# Mutating a nanobody against a SnoaL-like protein

The target is a SnoaL-like protein from Pseudonocardiaceae.

Target sequence: MVLDATTRTELLDLYGRYAQAIDANDGDRWIECWLPEATFVPGVGAATAGRPIVGHAQLRSFAERRPDDYPRARILTTNHTFEQASDHIAGRCYGLVVDVGGDRPELAAHVVYHDEIVRYEGRWCFRARRPEADVEHRRRS

Starting nanobody, numbered sequentially along the chain: EVQLVESGGGVVQPGGSLRLSCVASRIKKLPYIVAWYRQTPGNQRDWLATILRKGRTYYADSVKGRFTVSRDNAKNTVYLQMNSLRPEDTALYYCRDLERDYWGQGTLVTVSS

The predicted pose of the binder on its target:
């Protein structure tokens, strides 16, 4: 079933609010993007890549502990597709991590996300976000 | 109702090896993202490893280098190969369907001399 344009626009806004909140390490704004018991499996760029995070408490901690006052990453998502599933909207998008802390912006990572999105208290929220990792994650050390 | 069934647990001496299996039952296909956890009495379940459909894996620092997760999509099975086992690896081991947020029943591993 094809989603209407209004719904698609609202979903894209969710992705924008998500990205801006996590880039600012703003746990309050970030958990508003998630159901209370949502599951997030971090992918590329995270020290905890692959480790499931469940619920607002763990999600808030993830956002607030992501490189302290480190504003050097920008998470960009694109190529969004949405399909209505039986009890959620299935989202798929490409995610890019850009490091803006050096002499020039550098592409640090690429990921494909598989998302479950539901209506909760009058807004769209992630129920789950899980990676399809196509790019080798690299660590400094 | 249980959709994943773990097996392969048992008693093993320190330094030994075991391979656990997690078979998708009562569902059509193995979830695209599966994790292994373990739990000791009175504690939360500890994440050990995650495997994605195309074989990408992630490991907790505590088991990296000793445990290997793999999957056989044709057999709807995920494996956890545990080497160099230590007494602190004694636990109930679970596989978890991260796509549907569902747990198996667990299989007990005891490491003792």
């Amino acid at each position: 079933m094809v989603l209407d344009a209004t719904t698609r626009t609202e979903l894209l806004d969710l992705y924008g609010r998500y990205a801006q909140a996590i880039d600012a390490n703003d746990g309050d704004r970030w958990i508003e993007c998630w159901l209370p018991e949502a599951t997030f499996v971090p992918g590329v760029g995270a020290a905890t890549a692959g480790r499931p995070i469940v619920g607002h408490a763990q999600l808030r901690s993830f956002a607030e502990r992501r490189p302290d006052d480190y504003p050097r990453a920008r998470i960009l998502t694109t190529n969004h597709t949405f399909e209505q599933a039986s009890d959620h909207i299935a989202g798929r998008c490409y995610g890019l991590v850009v490091d803006v802390g050096g002499d020039r912006p550098e592409l640090a990572a690429h990921v494909v996300y598989h998302d479950e999105i539901v209506r909760y208290e009058g807004r769209w929220c992630f129920r789950a976000r899980r990676p399809e990792a196509d790019v080798e994650h690299r660590r400094r050390s | 109702e249980v959709q994943l069934v773990e097996s392969g647990g048992g008693v093993v001496q320190p330094g030994g090896s075991l391979r656990l299996s997690c078979v998708a039952s009562r569902i059509k296909k193995l979830p695209y993202i599966v994790a292994w956890y373990r739990q000791t009495p009175g504690n939360q379940r500890d994440w050990l490893a995650t495997i994605l459909r195309k074989g990408r894996t992630y490991y907790a620092d505590s088991v990296k280098g000793r445990f290997t997760v793999s999957r056989d999509n044709a057999k709807n099975t995920v494996y956890l190969q545990m080497n160099s086992l230590r007494p602190e690896d004694t636990a109930l081991y679970y596989c978890r369907d991260l796509e549907r947020d569902y747990w198996g029943q667990g299989t007990l591993v005891t490491v003792s001399s």

All structures and binding effects here are computed, and only experiments could confirm them.

## 1. What does R53L do in CDR2?

Prediction: The design binds better. The binder's R53 has no stable contact, and leucine only grazes target E132. The gains appear elsewhere: binder I33 packs against target P131, while target D134 gains a salt bridge from binder R56 and a hydrogen bond from binder Y58. The benefit may therefore be indirect. This design becomes the parent.

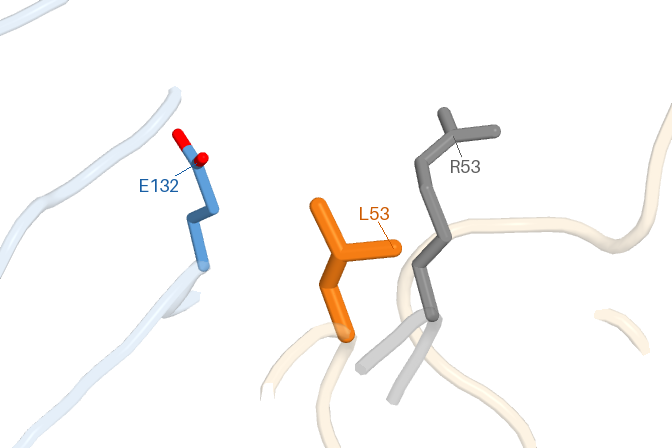
R53L near target E132, with the old side chain gray, the new one orange and target residues blue. Dashes in these pictures mark polar contacts in a single prediction; the text follows the consensus of the predictions, so the two can differ.

## 2. How does Y32R fare in CDR1?

Prediction: The mutation is neutral. Tyrosine rests against target H114, R130 and E132, whereas arginine only brushes H114. Binder I33 and L52 also lose packing on target R130 and A133, respectively. The aromatic ring seems dispensable, but the parent stays.

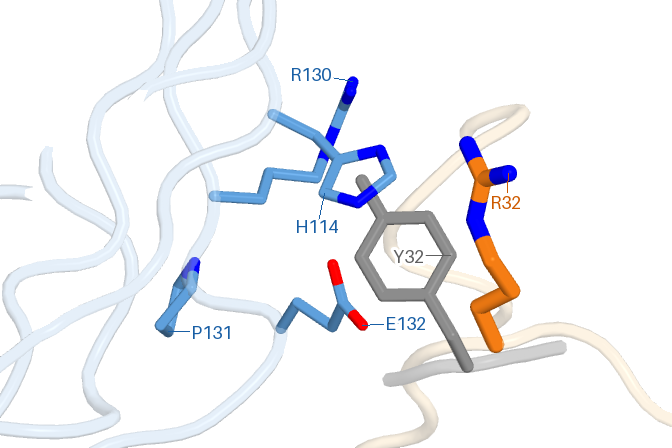
Y32R with target H114, R130, P131 and E132.

## 3. What happens with Y32E+I33V in CDR1?

Prediction: The modelled interaction gets stronger. Glutamate trades tyrosine's broad packing for a light touch on target R130, whose charge it complements. The smaller valine keeps target V41 and R130 but releases P131. Binder Y58 picks up P131 and binder L98 reaches target T39, while binder T50 and L52 lose some packing. Neither mutation can be credited alone, and both join the parent.

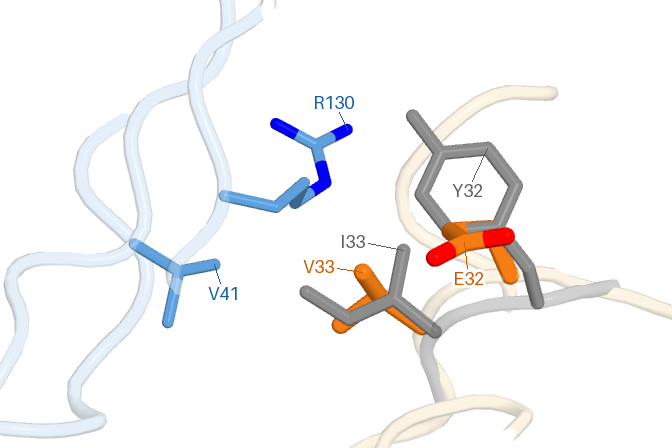
Y32E+I33V with target V41 and R130, the old binder laid onto the new pose.

## 4. What is the effect of R56T in CDR2?

Prediction: The effect is negative. Threonine packs against target A133 but cannot replace arginine's salt bridge to target D134, and binder Y58 loses its hold on D134 too. In this parent, the combined loss plausibly explains the decline. R56 stays.

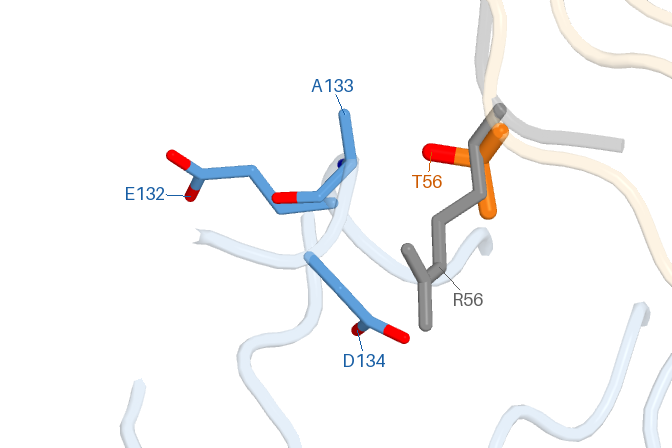
R56T with target E132, A133 and D134.

## 5. How does R56N+L98R change binding?

Prediction: The design binds much worse, and no reliable pose emerges. Asparagine removes the charge that pairs with target D134. In CDR3, arginine puts a charge where leucine sits against target T39, P52 and V54, a largely nonpolar patch. Either could hurt, and neither is kept.

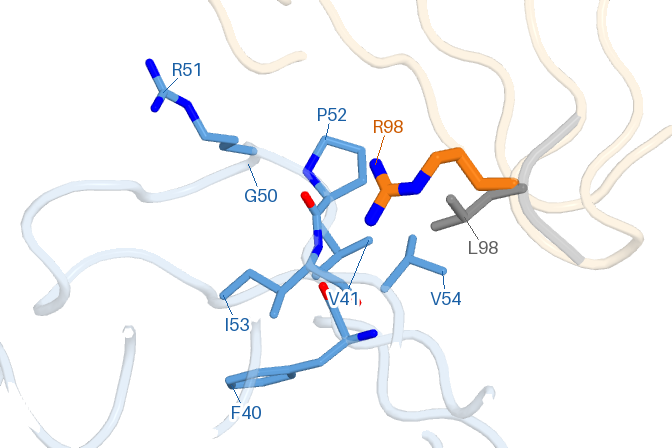
L98R laid onto the parent's pose, with target F40, V41 and G50 through V54.

## 6. What follows from Y58R+L98Y?

Prediction: The pair is strongly deleterious, leaving the binder's placement uncertain. In the parent, Y58 lies against target A49, G50, P131 and D134 and hydrogen-bonds to D134. Arginine lacks its flat ring, while tyrosine at binder position 98 adds bulk beside target P52. This design cannot separate the two effects, and the parent stands.

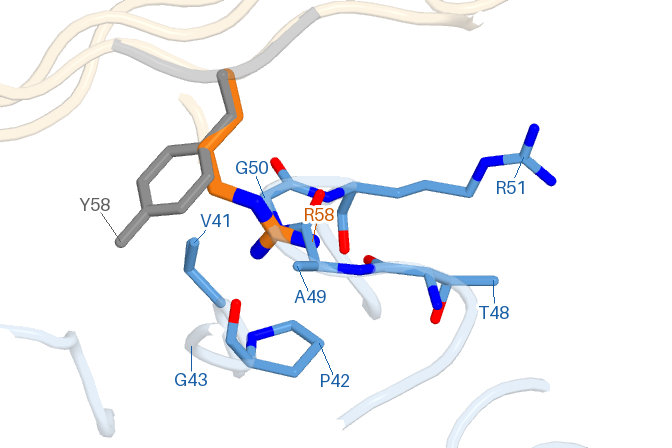
Y58R laid onto the parent's pose, with target V41 through G43 and T48 through R51.

## 7. How does the binder respond to E32Q+L98G?

Prediction: The modelled interaction gets far weaker, and the pose changes. Glutamine lies against target D28, away from R130, and glycine merely grazes target P36. Losing leucine's side chain may unseat the binder, though the lost charge could contribute. Both mutations are dropped.

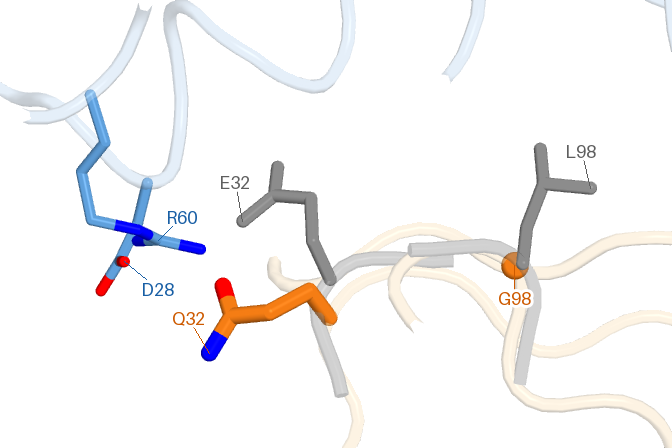
E32Q+L98G with target D28 and R60, the old binder laid onto the new pose.

## 8. What does L98Y do on its own?

Prediction: The design binds much worse. Tyrosine still meets target P52 and V54 but loses T39, suggesting that a large ring fits this patch poorly. This mutation could be enough to explain design 6, so the cost of Y58R remains unknown. The parent is unchanged.

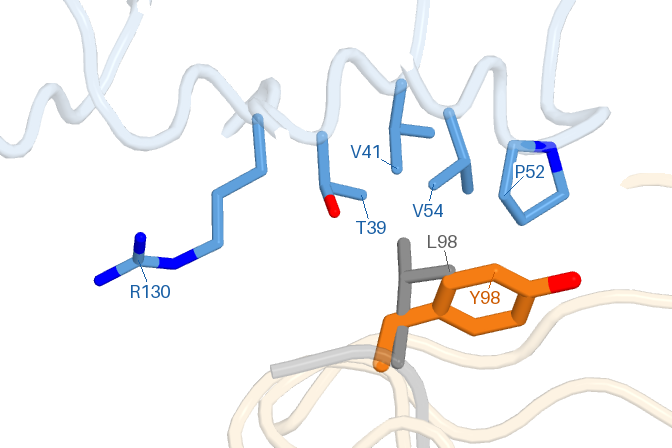
L98Y with target T39, V41, P52, V54 and R130.

## 9. And what about L98Q?

Prediction: The effect is strongly negative, with no dependable pose. Glutamine is close to leucine in size but ends in a polar amide. The patch formed by target T39, P52 and V54 probably needs a hydrophobic partner as well as a suitable size. Glutamine is not adopted.

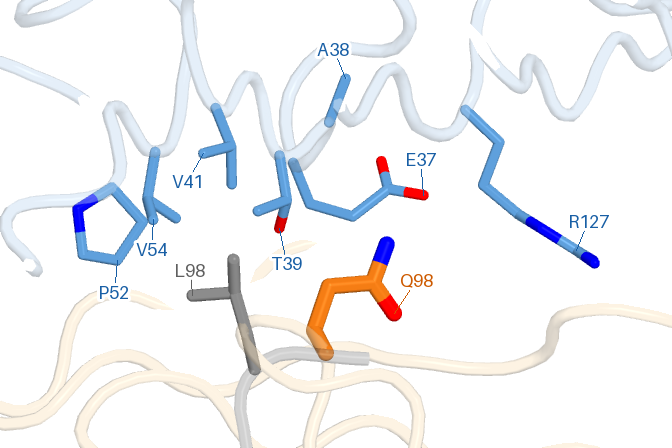
L98Q with target E37 through T39, V41, P52, V54 and R127.

## 10. Where does L98I lead?

Prediction: The mutation is beneficial. Isoleucine keeps target T39 and P52 but gives up V54, so added contact does not explain the gain. It is as hydrophobic as leucine, and branching nearer the backbone may suit this surface better. L98I enters the parent.

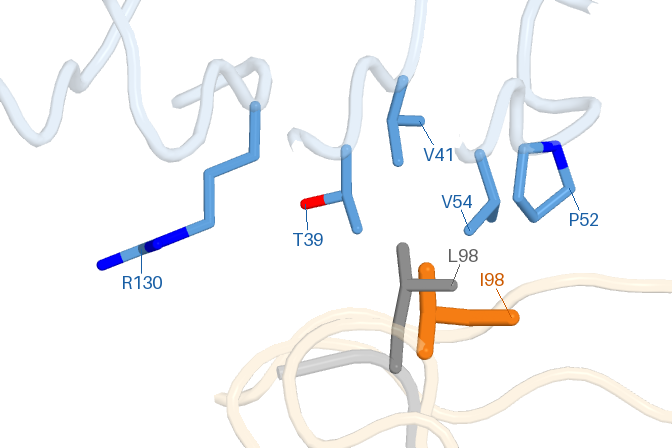
L98I with target T39, V41, P52, V54 and R130.

## 11. What does T50G+I98L do?

Prediction: The design binds far worse and has no trustworthy pose. I98L simply restores the leucine of design 3, so T50G is the only difference from that well-placed binder. Threonine at this CDR2 position hydrogen-bonds to the backbone of target G50. Glycine removes the hydroxyl and may also loosen the binder's backbone. The parent keeps T50 and I98.

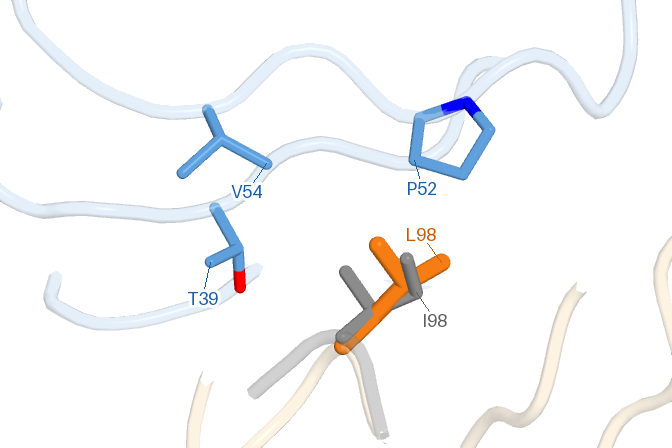
I98L laid onto the parent's pose, with target T39, P52 and V54.

## 12. How does R56T fare alongside I98?

Prediction: This time the mutation is neutral. Arginine packs against target A133 and D134 and forms a salt bridge with D134, while threonine only skims E132, A133 and D134. Unlike in design 4, binder Y58 keeps its contacts, which may explain the tolerance. The salt bridge's value seems to depend on context. The parent retains R56.

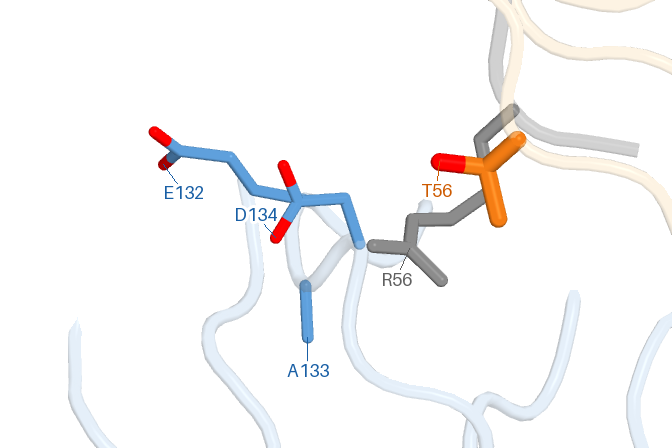
R56T with target E132, A133 and D134.

## 13. What comes of A35V+R96D?

Prediction: The modelled interaction gets weaker. Valine in CDR1 turns alanine's light touch on target P52 into packing, while aspartate in CDR3 loses arginine's slight contact with target V54. Elsewhere, binder E32 and E99 stop packing against target R130, and binder V33 leaves target V41. Those losses may outweigh the gain, though either mutation could cause them. Neither is carried forward.

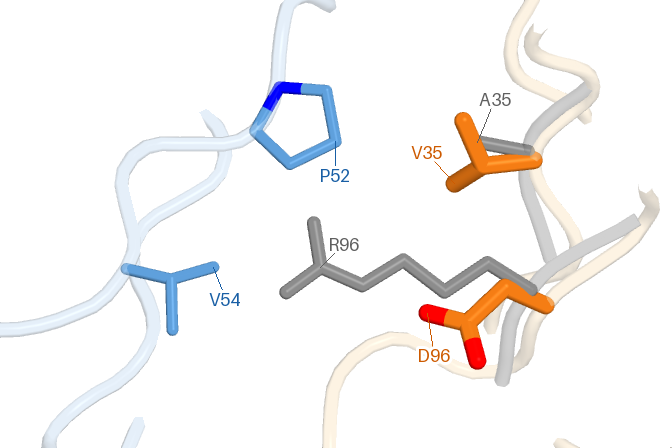
A35V+R96D with target P52 and V54.

## 14. What happens with V33W in CDR1?

Prediction: The mutation is strongly deleterious. Tryptophan keeps target V41 and R130 and adds P131, but binder E99 loses both its packing and its salt bridge with R130. The bulky ring probably disturbs the arrangement around that arginine. Valine stays.

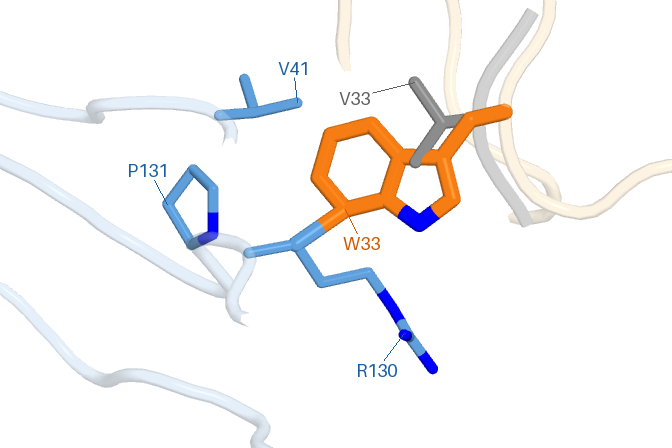
V33W with target V41, R130 and P131.

## 15. How does L52A play out in CDR2?

Prediction: The design binds worse. Alanine still touches target P131, and binder L53 now lies against target H114, R130 and P131. However, binder E32 loses its packing on R130, and binder V33 leaves target V41. The smaller side chain may let CDR2 shift at CDR1's expense. The parent keeps L52.

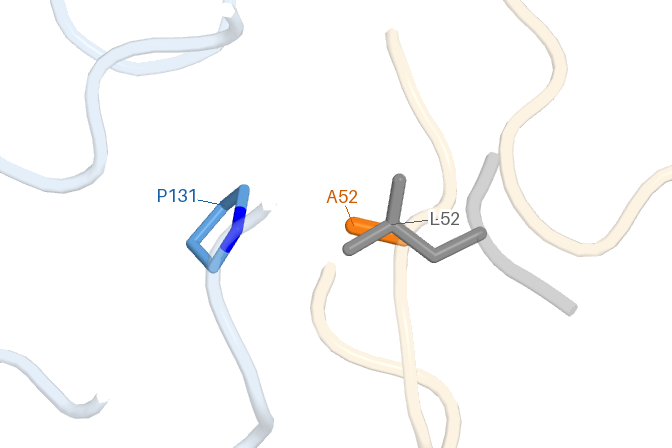
L52A with target P131.

## 16. What is the effect of R56W+E99T?

Prediction: The effect is negative. Tryptophan preserves packing on target A133 and D134 but cannot form the salt bridge. In CDR3, threonine removes a negative charge near the like-charged target E116, yet gives up glutamate's packing on target A128 and R130 and its salt bridge to R130. Design 12 tolerates losing R56, which casts suspicion on E99T, but tryptophan may carry its own cost. The parent stays.

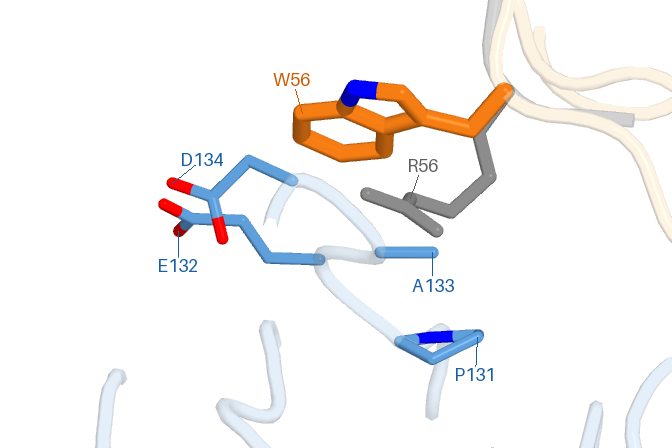
R56W with target P131 through D134.

## What does this target want from a binder?

The best design is design 10, Y32E+I33V+R53L+L98I. It has a confidently modelled interface and is predicted to bind far better than the starting nanobody.

Final sequence: EVQLVESGGGVVQPGGSLRLSCVASRIKKLPEVVAWYRQTPGNQRDWLATILLKGRTYYADSVKGRFTVSRDNAKNTVYLQMNSLRPEDTALYYCRDIERDYWGQGTLVTVSS

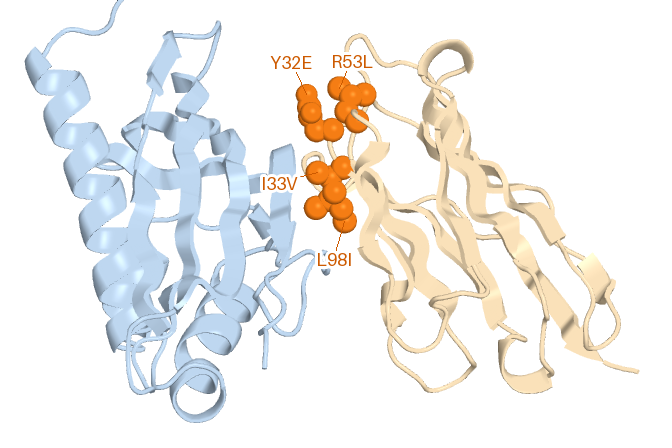
The final complex, with the target pale blue, the binder pale orange and side chains that differ from the start as orange spheres.

Against target T39 and P52, the predictions favor a medium-sized aliphatic residue at binder position 98, with isoleucine ahead of leucine. Along the neighboring target loop, they favor keeping binder T50 for its hydrogen bond to the backbone of G50. The framework residue W47, never mutated here, covers target G50, R51 and P52.

Around target R130, the favored arrangement has acidic side chains at binder positions 32 and 99, both forming salt bridges in the final model, and a compact hydrophobic residue at 33 that also reaches target V41. Neither glutamate's contribution is tested alone.

Along the target strand from P131 to D134, the predictions favor leucine at binder positions 52 and 53, the latter probably acting indirectly. Binder Y58 supplies ring packing and a hydrogen bond to D134, while R56 adds a salt bridge that appears replaceable in the final design.

The predictions argue against tyrosine or glutamine at 98, tryptophan at 33, glycine at 50 and alanine at 52. Arginine and glycine at 98 also fare poorly, though only in paired mutations. A new contact deserves caution whenever it comes at the cost of existing ones around target R130 and V41.